# Mutations in a minibinder against a Variovorax Crp/Fnr family regulator

The starting design is a 64-residue minibinder that lays two helices against a putative Crp/Fnr family transcriptional regulator from Variovorax. All structures and binding effects described here are computed predictions, not laboratory measurements.

Target sequence: MYLHTLVADLPHADRTALDEASELRAYQCDETVLASGEWTDRVYCVASGLLQVVSHGRAGGADVVTDLICQHDFFLGPSLSESRYQAKHTLVAAEASSVYLIPVAALRGLCEQYPQMALKLLGMAIERTRAMRGQLGLG

Starting design: MSKEEKKEKKLKKLAKQLLDALKKNEKLYDAVADYFEEGDGDLEDEIDEALEEFEKVEKELENL

Backbone model:
């Protein structure tokens, strides 16, 4: 299952190029995948396991889990408009996990070339936003 | 230009609109961080606005 749902309909050359540009990385339970304040040029997709999206409270305040990223889902905090971004949230492995680290520029380029891929990504963003509403208890 | 070329152009324009809509998602995540860090904002309104924008664009695509 790697990225097959999002990219399964693309030509082999494009799928291969994205796979070669991407890294599959393993994380232990409680390991930080992306720290708030860190600059990154990657989008994160869960191959297996579970990630928590954590918002940090006021100085000295409690951290809050605002979203859960399940297998085959993406962390979609970045807009994809720029090749790198500064993380506003921390991503933490809630259990032993494997995560694809996908270049933002490569993902954006494919979305610009293949509108069907952009539509699939928007659908994932909608589901993540609905899940966040539920996680926060907003009514 | 052929029917297929006109449809492809519409889809590419819509793909750009879809990517621009993801800017709203980024602003939502920023607003969530600010809410917990500073206690500011109306988080429910930001979530509702983002969902409305995303769903509007999705419906436009379904009519292609």
């Amino acid at each position: 299952m790697y990225l097959h749902t999002l990219v399964a309909d693309l030509p082999h050359a494009d799928r291969t190029a994205l796979d070669e540009a991407s890294e599959l990385r393993a994380y232990q339970c409680d390991e930080t995948v992306l720290a708030s304040g860190e600059w990154t040029d990657r989008v994160y997709c869960v191959a297996s396991g579970l990630l928590q999206v954590v918002s940090h409270g006021r100085a000295g305040g409690a951290d809050v889990v605002t979203d859960l990223i399940c297998q085959h889902d993406f962390f979609l905090g970045p807009s994809l408009s720029e090749s790198r971004y500064q993380a506003k949230h921390t991503l933490v492995a809630a259990e032993a996990s494997s995560v694809y680290l996908i270049p933002v520029a490569a993902l954006r380029g494919l979305c610009e070339q293949y509108p069907q891929m952009a539509l699939k990504l928007l659908g994932m963003a909608i589901e993540r936003t609905r899940a966040m509403r539920g996680q926060l208890g907003l009514g | 230009m052929s029917k297929e070329e006109k449809k492809e152009k519409k889809l590419k324009k819509l793909a750009k609109q879809l990517l621009d809509a993801l800017k709203k998602n980024e602003k939502l995540y920023d607003a969530v961080a600010d809410y917990f860090e500073e206690g500011d904002g109306d988080l429910e309104d930001e979530i509702d606005e983002a969902l409305e924008e995303f769903e509007k664009v999705e419906k436009e695509l379904e009519n292609l």

On the binder's first helix, Leu11, Ala15, Leu18, Leu19 and Leu22 cover a largely nonpolar stretch of the target between Cys111 and Leu122. Binder Lys23, Asn25 and Glu26 meet the target loop spanning Leu76 to Ser79, and binder Tyr29 hydrogen-bonds to target Asp67. The second helix runs along the target helix from Leu119 to Arg133, forming salt bridges to Arg130 and Arg133. Each design is compared with the baseline, meaning the best design up to that point.

## F36I, I47K and E58G

This design is predicted to bind far less strongly than the baseline. Originally, binder Phe36 rests against target Ser55, Val64, Thr66 and Leu136, while binder Ile47 meets target Arg133 and binder Glu58 meets target Ile126. The mutant cannot be placed reliably. A lysine beside Arg133 could be repelled, and glycine could loosen the helix, but the three effects cannot be separated.

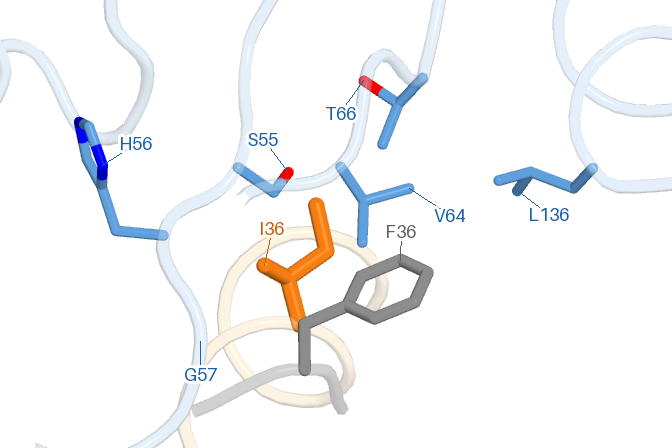
F36I overlaid on the earlier pose near target Ser55, Val64, Thr66 and Leu136, with the old side chain gray, the new one orange and target residues blue. Here and below, any dashes link polar atoms that lie close in one sampled model; the discussion ignores those that don't recur across predictions.

## K23M

Predicted affinity following K23M turns out much lower. Binder Lys23 lies against Ser79 in the target loop, and with methionine no dependable binding arrangement emerges. Methionine keeps much of the length but removes the charge, suggesting that a charged tip suits this polar edge.

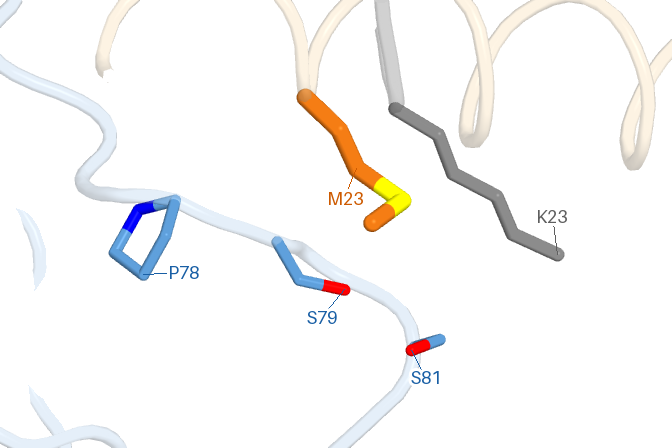
K23M beside target Pro78, Ser79 and Ser81.

## E44Q, L51I and L61T

For these mutations, the takeaway is that modelled binding deteriorates. In the baseline, binder Glu44 pairs with target Arg133, Leu51 touches target Thr129 and Arg130, and Leu61 touches target Leu119. The new contacts are uncertain. Losing the charge at 44, reshaping 51 and reducing nonpolar surface at 61 could each contribute.

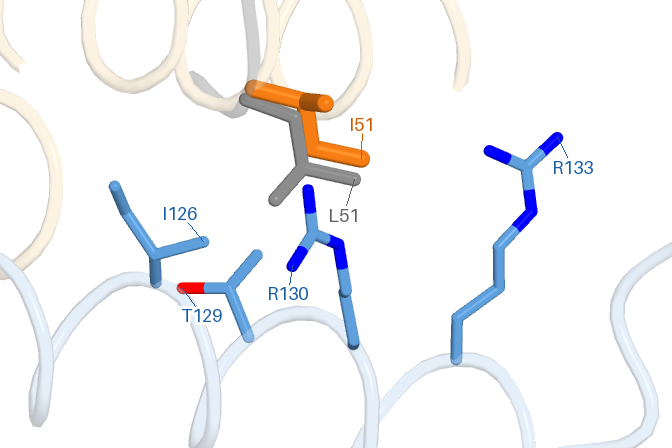
L51I overlaid on the earlier pose, with target Ile126, Thr129, Arg130 and Arg133.

## D48E

When D48E is modelled, it appears to leave binding essentially unaffected. Binder Glu48 keeps the salt bridge that aspartate makes to target Arg133, and binder Leu51 gains contact with target Ile126. The flexible arginine seems to accommodate either acid. The mutation is not carried forward.

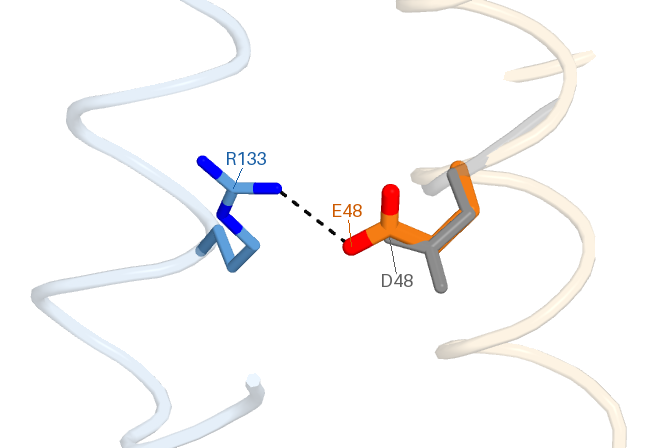
D48E next to target Arg133.

## L22Y, A33Y and E37W

Assessed against the target, this design is expected to bind less strongly than the baseline. Binder Leu22 originally sits against target Leu121, whereas Ala33 and Glu37 only graze the target. The mutant's position is unresolved. Its large aromatic side chains may crowd the interface, although none can be singled out.

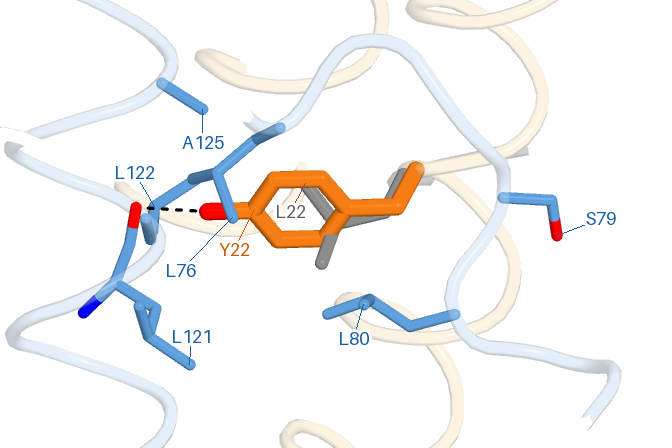
L22Y among target Leu76, Leu80, Leu121 and Leu122.

## L51Q

Computed affinity after L51Q is lower. Binder Leu51 leans on target Thr129 and Arg130, and the glutamine design yields no trustworthy placement. Both target residues offer carbon surface despite their polar groups, which leucine probably covers better than an amide does.

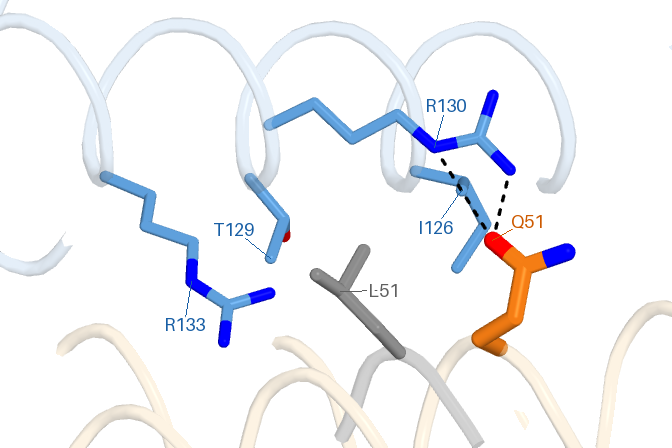
L51Q facing target Ile126, Thr129, Arg130 and Arg133.

## K23Y

The prediction for K23Y is that binding deteriorates. What replaces the contact between binder Lys23 and target Ser79 is unclear, because the complex is poorly defined. Neither methionine nor tyrosine matches lysine, consistent with a preference for a flexible, positively charged side chain.

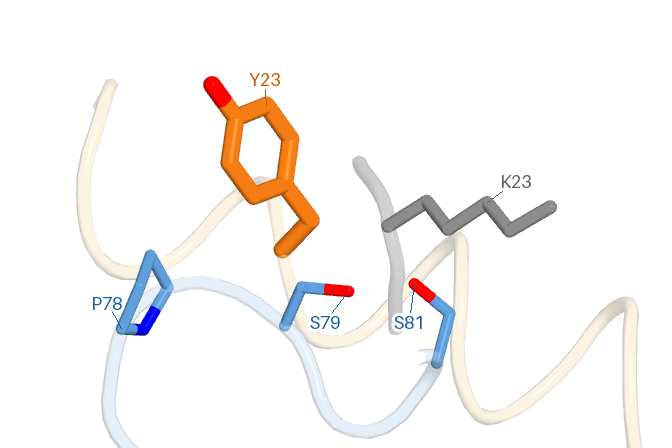
K23Y beside target Pro78, Ser79 and Ser81.

## E58D

Modelling E58D indicates that it impairs binding. Binder Glu58 touches target Ile126, while the aspartate design has no well-supported position. The charge is unchanged, so the shorter reach or aspartate's weaker tendency to form helices may be responsible.

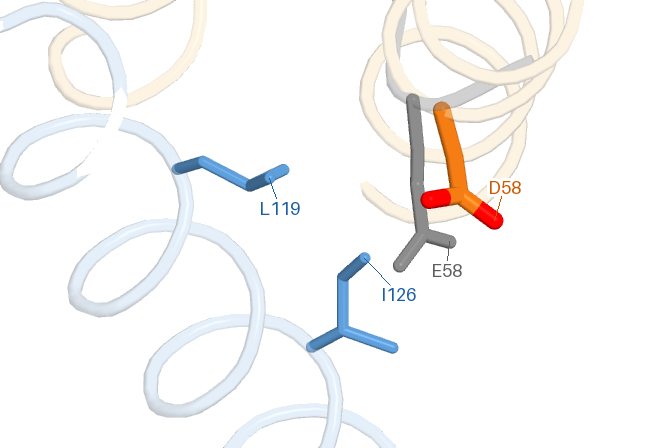
E58D with target Leu119 and Ile126.

## A33H

The A33H design is predicted to bind about as strongly as the baseline. Binder Ala33 only brushes target Ser55, Lys88 and His89, whereas histidine settles against Lys88. Meanwhile, target Met132 exchanges its contact with binder Tyr29 for one with binder Ile47. The added contact brings no evident benefit, and the starting design remains the baseline.

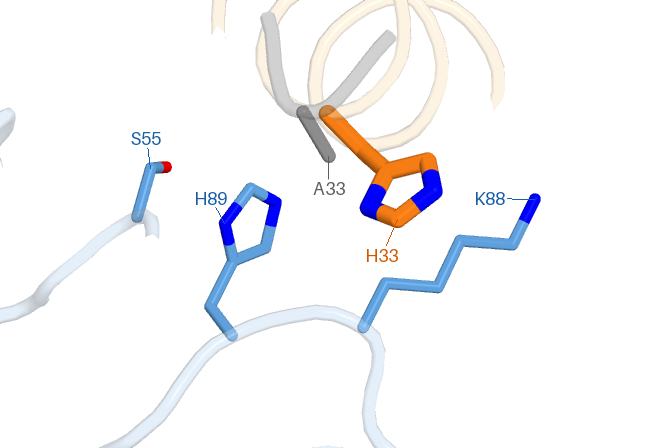
A33H near target Ser55, Lys88 and His89.

## E26Q

Predicted affinity following E26Q turns out higher. Binder Glu26 touches target Pro78 and Ser79 and hydrogen-bonds to the serine. Gln26 retains the Ser79 interactions but not the Pro78 contact, and binder Leu22 loses contact with target Leu121. The contacts alone do not explain the gain, though a neutral amide may cost less to withdraw from water than a carboxylate. E26Q enters the baseline.

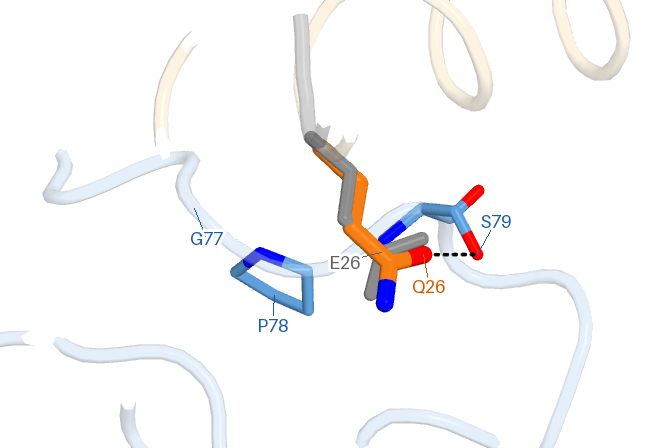
E26Q against target Gly77, Pro78 and Ser79.

## L22T

With L22T, the computed result is weaker binding. Binder Leu22 now rests on target Leu80, and threonine keeps that contact while adding a hydrogen bond to the Leu80 backbone. Binder Lys23, Gln26 and Leu28 also gain contacts with target Ser81, Pro78 and Met132, respectively. These additions apparently fail to make up for leucine's larger nonpolar surface.

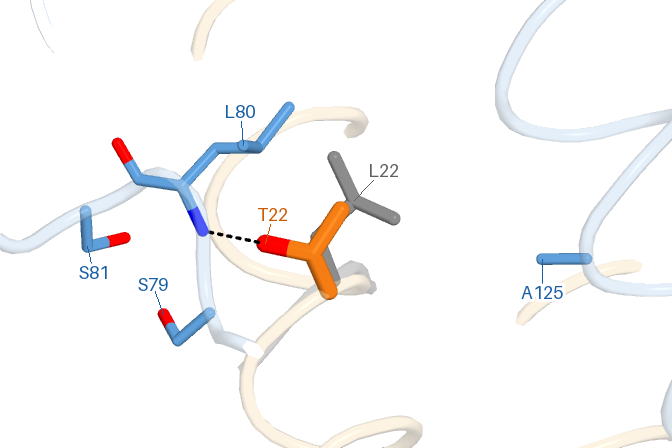
L22T with target Ser79, Leu80, Ser81 and Ala125.

## L19P, L28Y and F54H

Modelled together, these mutations appear to impair binding severely. In the baseline, binder Leu19 meets target Glu112, Leu28 meets target Thr129, and Phe54 covers target Leu122, Ala125 and Ile126. No credible complex emerges for the mutant. Proline probably disrupts the first helix, but added bulk at 28 and a more polar ring at 54 may also matter.

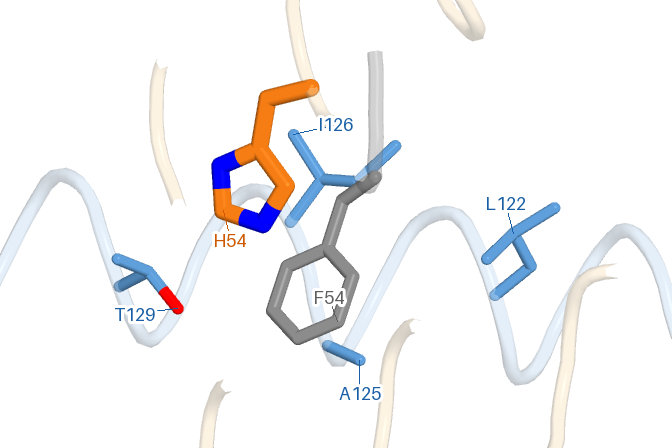
F54H facing target Leu122, Ala125, Ile126 and Thr129.

## L22V

The L22V design is expected to bind far less strongly than the baseline. Binder Leu22 contacts target Leu80, but valine's partners cannot be assigned with confidence. Valine and threonine are both short and branch close to the backbone, suggesting that this site needs leucine's reach and shape. Threonine's hydrogen bond may explain its milder loss.

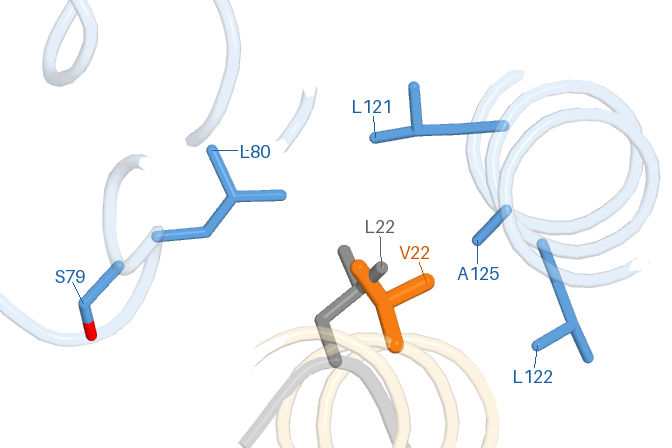
L22V among target Leu80, Leu121, Leu122 and Ala125.

## E58K

Computed affinity following E58K is much higher. Where binder Glu58 touches target Ile126, Lys58 lies against target Leu119, and the whole binder shifts. Binder Leu18 trades target Leu122 for Pro115, Ala21 picks up target Leu122, and Leu22 regains target Leu121. Binder Leu19 loses target Glu112, and binder Asn25 gives up its hydrogen bond to the target's Leu76 backbone.

Lysine's long carbon chain suits a leucine neighbour, and its opposite charge may favor the new placement. A preference for length would also fit the losses with aspartate and in the glycine-containing design, though the benefit may be spread across the rearranged interface. E58K joins E26Q in the baseline.

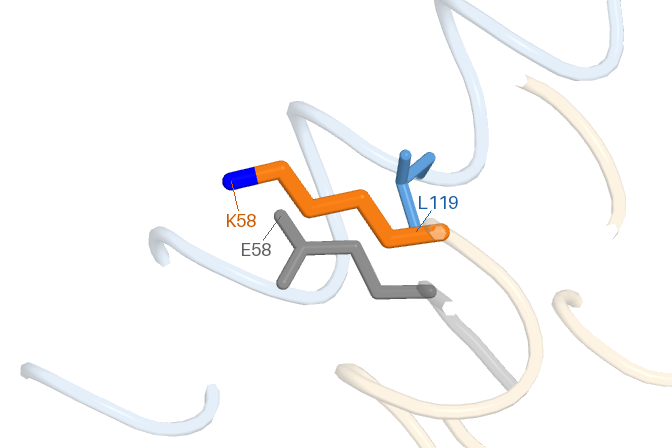
E58K beside target Leu119, with the old binder overlaid on the new pose.

## L22I, N25T and D40W

The takeaway for this combination is that predicted binding deteriorates sharply. In the shifted baseline, binder Asn25 hydrogen-bonds to target Thr129 and the Ala125 backbone. Thr25 stays against target Ala125 and Ile126 but makes neither bond. Binder Ile22 keeps target Leu121 and Leu122 while losing Leu80. Binder Trp40 finds no stable partner, whereas the Asp40 backbone hydrogen-bonds to target Arg133, and binder Tyr35 also loses target Arg58. Any of these losses could contribute.

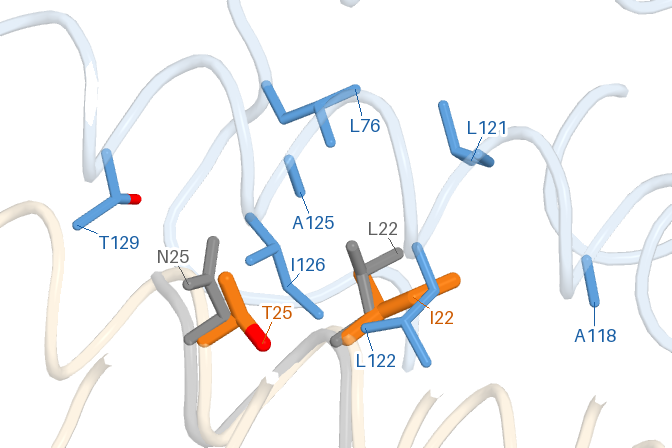
L22I and N25T near target Leu121, Leu122, Ala125, Ile126 and Thr129.

## L18G, N25S and E38K

In the model, these mutations appear to weaken binding greatly. Binder Leu18 covers target Pro115, Ala118 and Leu119, while glycine only skims target Leu122. Binder Ser25 lies by target Gly77 without the asparagine's hydrogen bonds, and position 38 has no lasting contact before or after. The binder moves, gaining contacts with target Leu80, Ser81 and Arg108 as its Ala15 and Ala21 lose theirs. Removing both a nonpolar anchor and orienting hydrogen bonds plausibly lets the first helix slip.

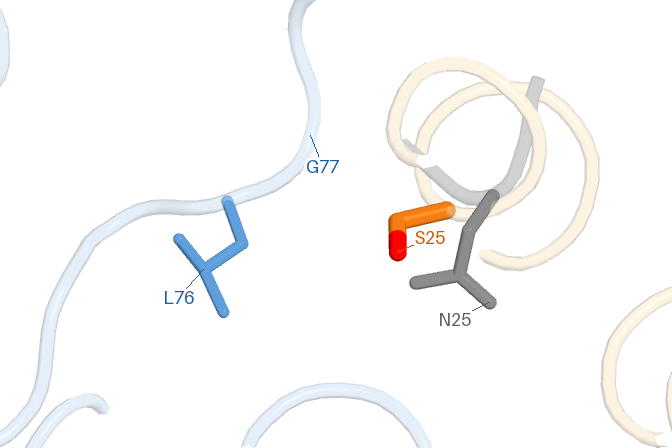
N25S by target Leu76 and Gly77, with the old binder overlaid on the new pose.

## F36E, D40W and E44D

Predicted affinity after these mutations turns out higher. Binder Phe36 touches target Leu136, whereas Glu36 has no persistent partner. Binder Trp40 replaces the Asp40 backbone hydrogen bond by lying across target Arg133, Leu136 and Gly137, and binder Asp44 preserves the salt bridge to Arg133.

Tryptophan makes no such contact in the earlier D40W design, which retains Phe36, so removing that ring may make room for it. The other mutations also differ between the two designs, however, and no single change can take the credit. All three are carried forward.

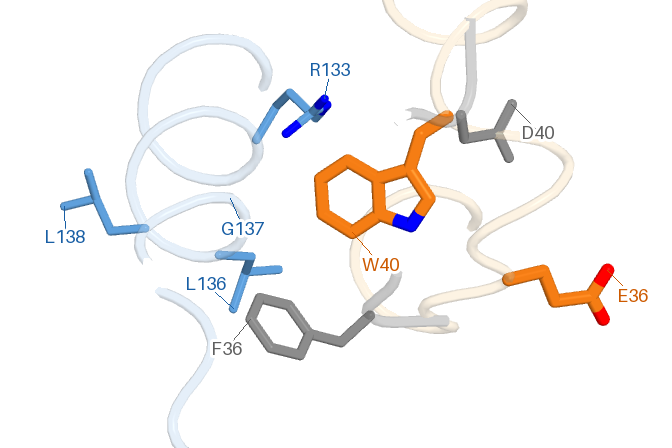
D40W and F36E with target Arg133, Leu136, Gly137 and Leu138.

## The design combining E26Q, F36E, D40W, E44D and E58K

The best design overall carries these five mutations. It is predicted to bind far more strongly than the starting design, and its interface is modelled with confidence.

Final design: MSKEEKKEKKLKKLAKQLLDALKKNQKLYDAVADYEEEGWGDLDDEIDEALEEFEKVKKELENL

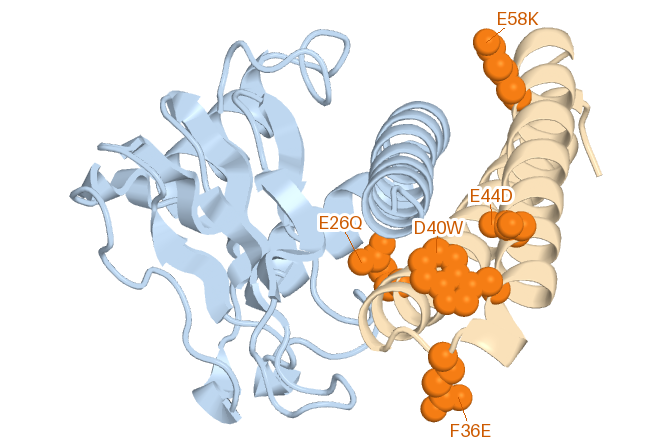
The whole final complex, with the target pale blue, the binder pale orange and side chains that differ from the start as orange spheres.

## What the predictions favor against this target

The predictions favor a nonpolar face against the target surface from Pro115 to Ile126, supplied by binder Leu18, Leu22, Leu51, Phe54 and Leu61. Single mutations support leucine at 22 and 51, although they precede the shift in pose. The case for the others rests on contacts and combined mutations.

Around this core, the favored binder has Lys58 against target Leu119, with Lys23 and a neutral Gln26 along the target's Leu76 to Ser79 loop. Binder Asn25 hydrogen-bonds to target Ala125 and Thr129, Tyr29 bonds to target Asp67, and Asp30 pairs with target Lys88. Target Arg133 is met by an acid at binder position 44 and by Trp40, which is favored in combination with Glu36 and Asp44.

The predictions argue against short, branched residues at binder position 22, methionine or tyrosine at 23, glutamine at 51 and aspartate at 58. Combined mutations also caution against replacing Asn25 or putting glycine or proline in the contacting helices. Extra contacts alone do not ensure stronger predicted binding, particularly when they come at the expense of a well-fitted leucine.